# Designing a minibinder against GamL

GamL is a bacteriophage lambda protein that inhibits the host nuclease RecBCD. The site considered here is mostly helical, with a nonpolar surface bordered by serines, aromatic loop residues and charged side chains.

Target sequence: MNAYRAYDAIEERKWAEQSLTEEKQKWIEDRAKEVFASLPEDPYAALRQSASFRAFPYEGLRSDKAGEVYNDLRTAIAYAQAEYDWDHRTGCPF

Starting minibinder, 92 residues: SSSSSSSLPAVIKELIFFNLGRAVIGDEEGVSEEEKERKFEELRDLMKKEKSFKELPKDVQKEVEAAMRKGSSTKASKANFARIIRKILRAQ

All structures and binding outcomes described here are computed predictions, not measurements. Each design changes the incumbent, the best binder so far, and is compared with it.

At the start, binder helix 1 lays I16, F17 and L20 across a target surface that includes L47, F53, Y70 and L73. Binder helix 2 touches target F56, while helix 5 follows the target from D72 to Y84.

## E14G

E14G, in binder helix 1, is predicted to destabilize the complex. The glutamate hydrogen-bonds to target S50 and S52 and to the backbone of A51 and S52. Glycine keeps no steady contact, and binder E28 also loses its hydrogen bond to target Y58. The missing polar anchor is a likely cause, perhaps compounded by glycine's low helix propensity.

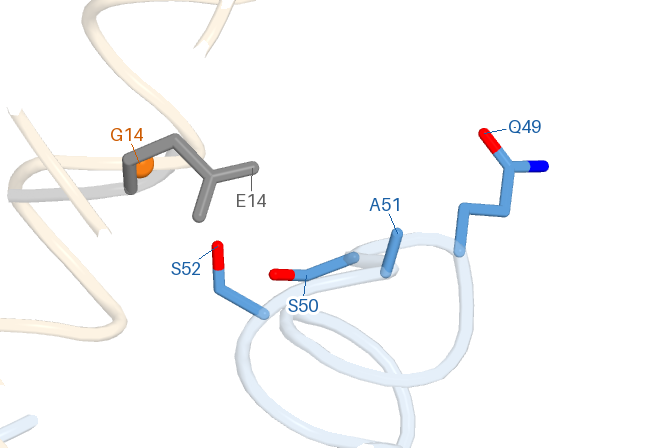
E14G beside target Q49, S50, A51 and S52, with the old side chain in gray, the new residue in orange and target residues in blue. Throughout, dashed lines are the polar contacts of just the one model drawn; the description keeps to bonds found in a majority of the models.

## E14F

With E14F, predicted binding is much weaker. The phenyl ring cannot replace glutamate's hydrogen bonds and only grazes target S52, while binder L20 loses target L47 and L73. A large nonpolar group seems ill suited to this polar edge and may disturb packing farther along the helix.

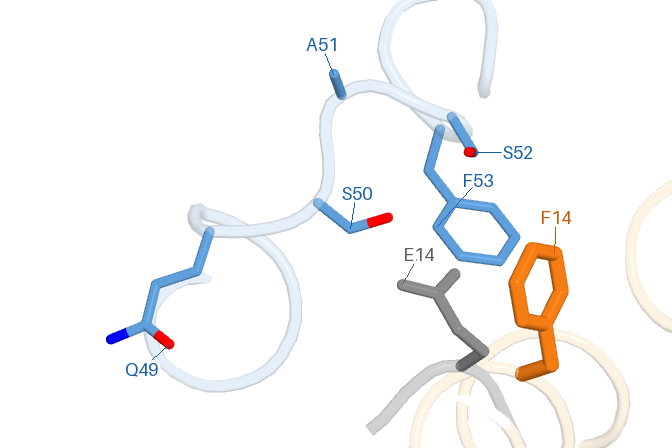
E14F with target Q49, S50, A51, S52 and F53.

## I12L/K78T

I12L/K78T underperforms in silico. In helix 1, leucine gives up isoleucine's contact with target I77. In helix 5, threonine touches target D72 and L73 but, being uncharged, forfeits lysine's salt bridge with D72. Either loss could account for the result.

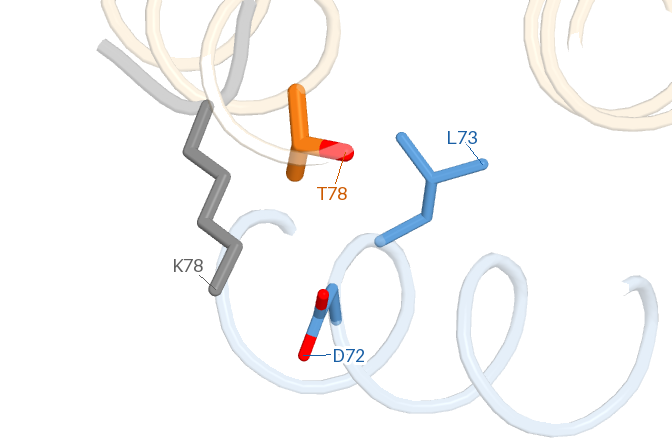
K78T beside target D72 and L73.

## G21L

G21L is predicted to improve binding and becomes the incumbent. Glycine at this helix 1 position scarcely reaches target L61, whereas leucine rests against the target's loop residues F56 and Y58. Binder I16 and L20 gain contacts too, although L8 and I12 leave target I77. Covering the aromatic rings with a nonpolar, helix-favoring side chain plausibly explains the gain.

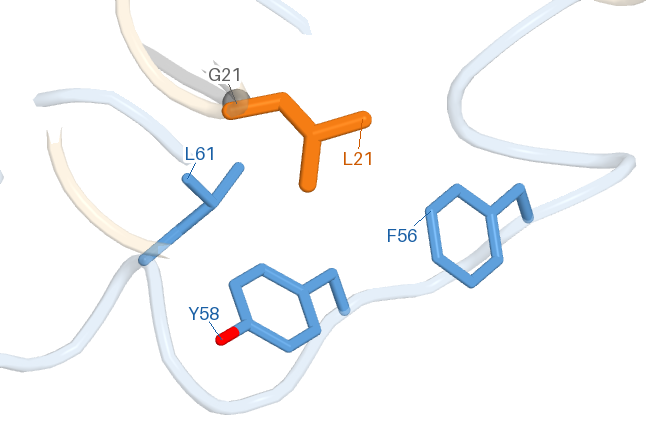
G21L among target F56, Y58 and L61.

## L89S

L89S leaves predicted binding about the same and is not kept. Leucine, late in helix 5, lies against target A80 and Q81; serine merely brushes A80 and Y84. Packing at this end of the interface appears to contribute little.

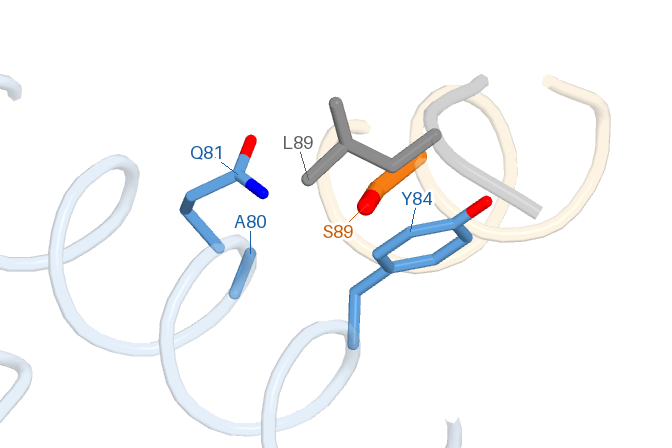
L89S near target A80, Q81 and Y84.

## E14Y

E14Y brings a predicted loss. Tyrosine leans on target S52 without reproducing glutamate's hydrogen bonds to S50 and S52. Its hydroxyl sits at the far end of a rigid ring, probably a poor geometry for these serines.

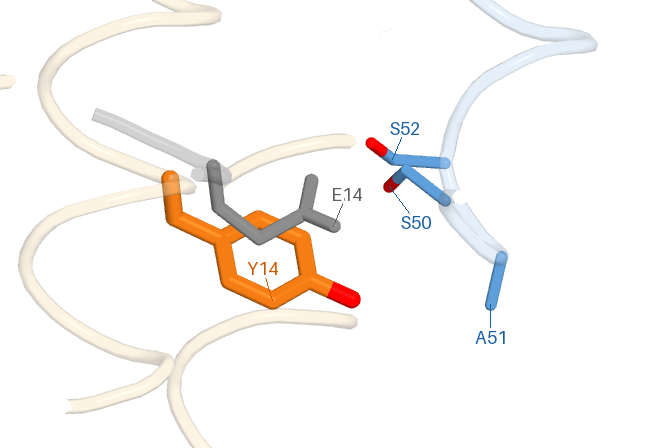
E14Y beside target S50, A51 and S52.

## F81V/L89R

F81V/L89R performs much like the incumbent in silico and is set aside. Phenylalanine in helix 5 spans target L73, A76 and I77, while the smaller valine hardly reaches L73. Arginine retains leucine's contacts with target A80 and Q81, adds Y84 and hydrogen-bonds to Q81. A gain may offset a loss, or both changes may matter little.

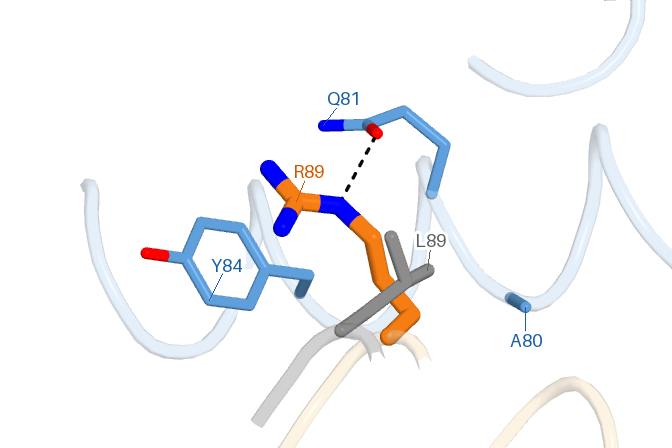
L89R with target A80, Q81 and Y84.

## L21A

L21A is predicted to impair binding, so leucine stays. Alanine loses target F56 and Y58 and, like the original glycine, only skims L61. Because alanine also favors helices, this suggests that leucine's advantage comes from reaching the aromatic loop more than from stiffening the binder.

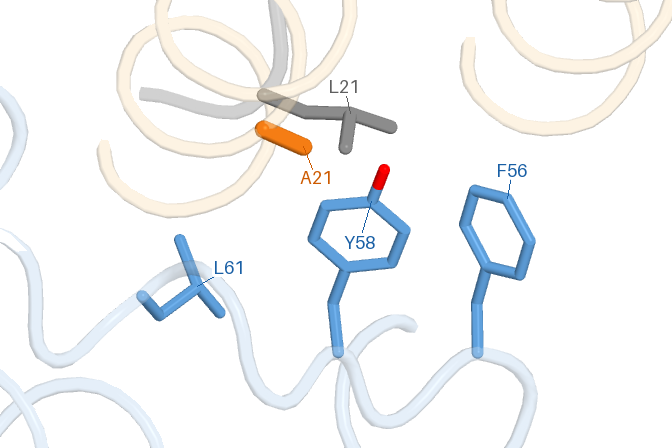
L21A among target F56, Y58 and L61.

## E14R/R86Q

E14R/R86Q produces a large predicted loss. Arginine at binder position 14 lies against target S50 and F53 but makes none of glutamate's hydrogen bonds. In helix 5, glutamine surrenders the salt bridge with target E83 and retains only marginal contacts. Polar links disappear at both positions, so their shares of the loss cannot be separated.

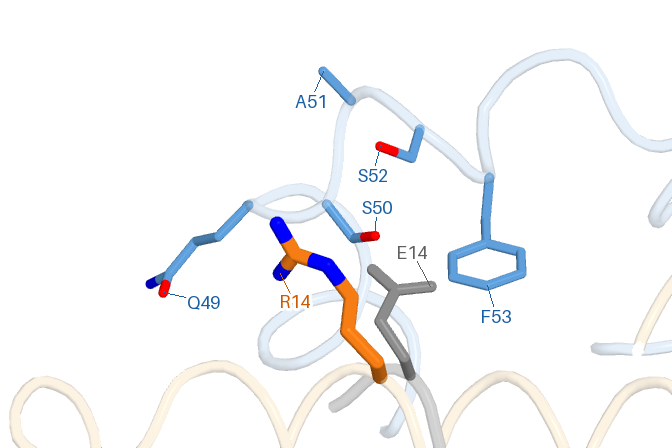
E14R with target Q49, S50, A51, S52 and F53.

## D27P/K39R

Predicted binding is essentially unchanged by D27P/K39R, and the incumbent stands. Proline, at the end of helix 1, removes the salt bridge with target K65. Arginine in helix 2 drops lysine's contact with target F56. Neither new residue engages the target steadily, suggesting that the old contacts are dispensable.

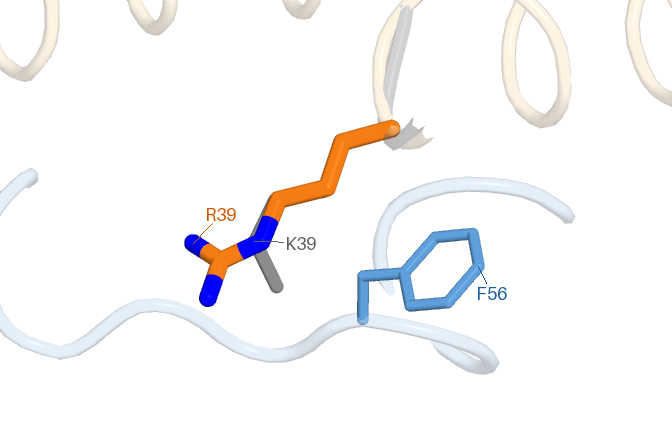
K39R near target F56.

## E14Y/K39N

E14Y/K39N is predicted to destabilize the complex. This time tyrosine hydrogen-bonds to target S52, while asparagine keeps contact with target F56 and adds a hydrogen bond to Y58. However, binder I16 loses target L47, and binder F17 loses target S52 and L61. The outcome resembles that of E14Y alone, so a bond to S52 apparently does not make up for a bulky ring.

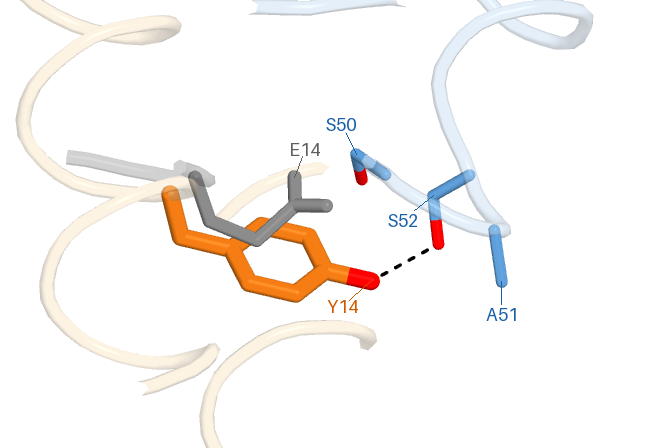
E14Y with target S50, A51 and S52.

## L43H

L43H is neutral in silico and is not carried forward. Where leucine in helix 2 only grazes target S52, histidine hydrogen-bonds to it and also meets target F56. Binder E14 meanwhile loses its bond to target S50, so one polar interaction may simply replace another.

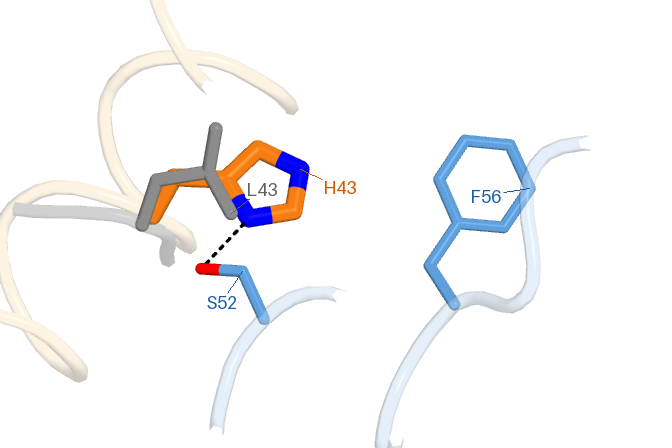
L43H beside target S52 and F56.

## E14Y/F17W

Predicted binding is weaker with E14Y/F17W. Tyrosine again trades hydrogen bonds for simple contact with target S52. A helical turn away, tryptophan keeps phenylalanine's contacts with target L47, F56 and L61 but loses S52 and F53. Since E14Y underperforms by itself, the effect of tryptophan remains uncertain.

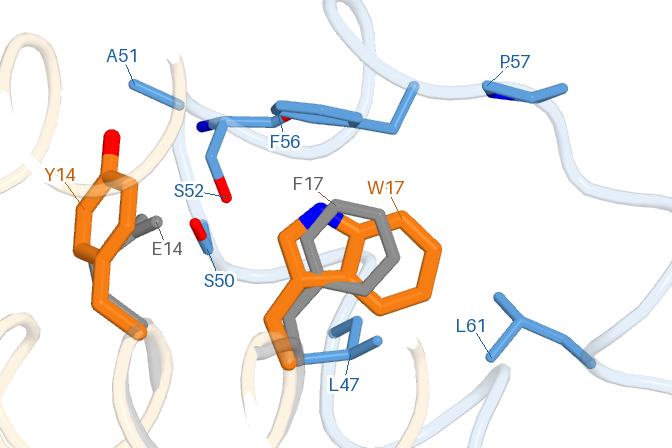
E14Y/F17W with target L47, S50, A51, S52, F56, P57 and L61.

## I85V

I85V makes no appreciable difference to predicted binding, and isoleucine is retained. Both side chains reach from helix 5 to target I77 and A80. This nonpolar patch seems equally well served by the smaller branched residue.

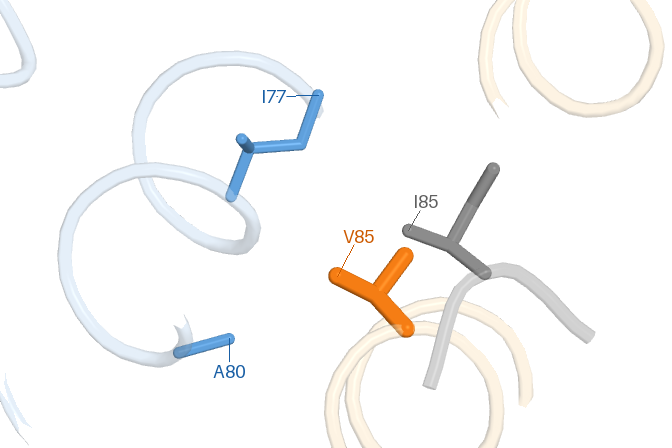
I85V beside target I77 and A80.

## E14S

E14S roughly matches the incumbent in silico without replacing it. Serine keeps a hydrogen bond to target S52, though not to S50. Set against glycine and the aromatic residues, this suggests that the position needs neither charge nor length, provided a polar group reaches S52 without a bulky ring.

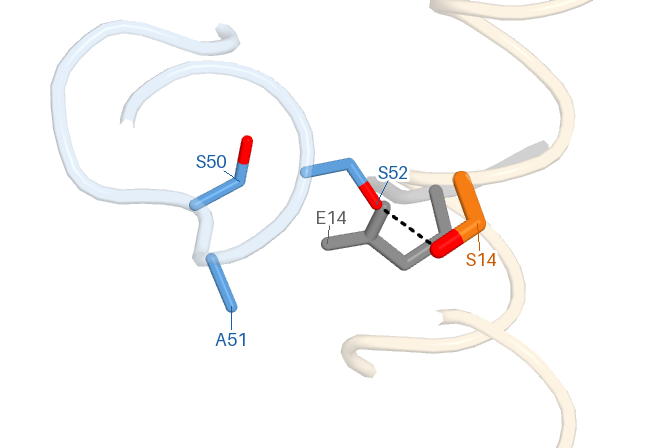
E14S beside target S50, A51 and S52.

## P9K/L46I

P9K/L46I is predicted to stabilize the complex, and both changes enter the incumbent. In helix 2, isoleucine keeps leucine's contact with target S52 and adds A51, whose methyl group offers a small nonpolar surface. Neither proline nor lysine at loop position 9 touches the target steadily, but neighboring binder L8 regains target I77. Closer packing, a rearranged loop or both could be responsible.

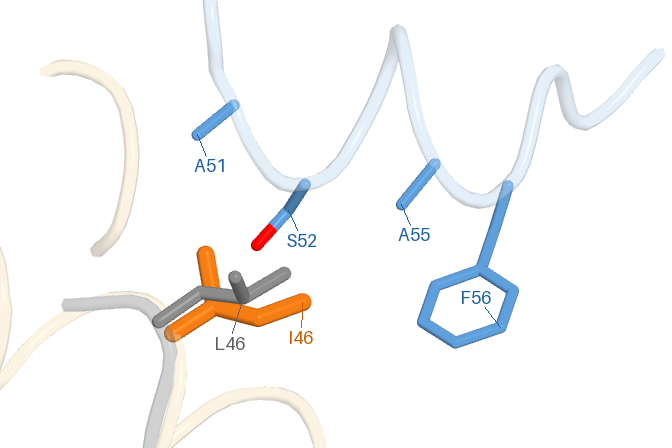
L46I with target A51, S52, A55 and F56.

## E14D/V24L

E14D/V24L yields neither a clear predicted gain nor a loss, and is not adopted. The shorter aspartate keeps a hydrogen bond to target S52 but lacks glutamate's bonds to the backbone of A51 and S52. Leucine in helix 1 meets target Y58, K65 and A66, just as valine does. Both conservative changes appear tolerated, at least together.

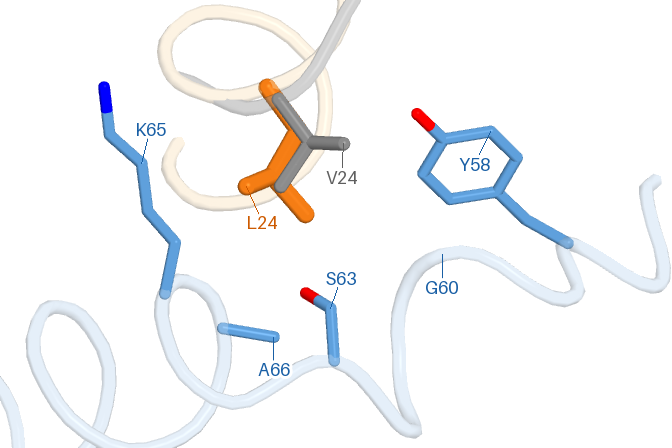
V24L among target Y58, G60, S63, K65 and A66.

## The final design: P9K/G21L/L46I

The best design overall carries P9K/G21L/L46I. It outperforms the start in silico, and its interface is modelled with confidence.

Final sequence: SSSSSSSLKAVIKELIFFNLLRAVIGDEEGVSEEEKERKFEELRDIMKKEKSFKELPKDVQKEVEAAMRKGSSTKASKANFARIIRKILRAQ

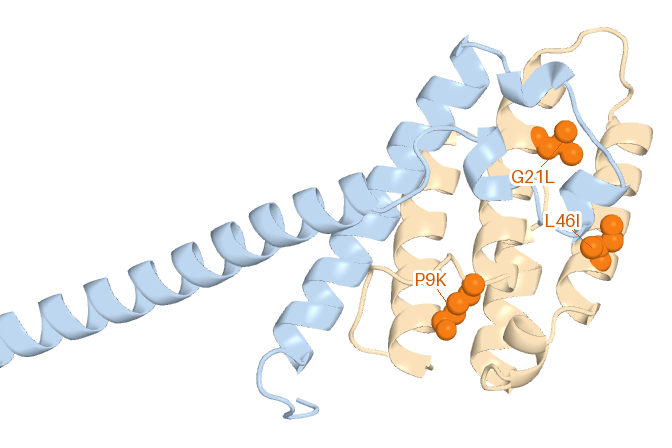
The final complex, with the target in pale blue, the binder in pale orange and the side chains of P9K/G21L/L46I as orange spheres.

## What GamL wants from a binder

The predictions favor a nonpolar face on binder helix 1, with I16, F17 and L20 covering the target around L47, L61, Y70 and L73, although none of these binder residues is changed alone. The clearest gain extends that face with leucine at position 21, which reaches the target's aromatic loop, notably Y58. Glycine and alanine appear too small there.

At binder position 14, the predictions favor an acidic or small polar side chain that hydrogen-bonds to target S52: glutamate, serine or, tested alongside V24L, aspartate. They disfavor glycine, phenylalanine and tyrosine, and possibly arginine.

Binder K9 and I46 are favored as a pair. In helix 5, it seems prudent to keep basic residues at 78 and 86, opposite target D72 and E83, since both paired changes that break these salt bridges bring predicted losses. Binder positions 24, 27, 39, 43, 85 and 89 appear more permissive, and extra contacts there do not necessarily strengthen predicted binding.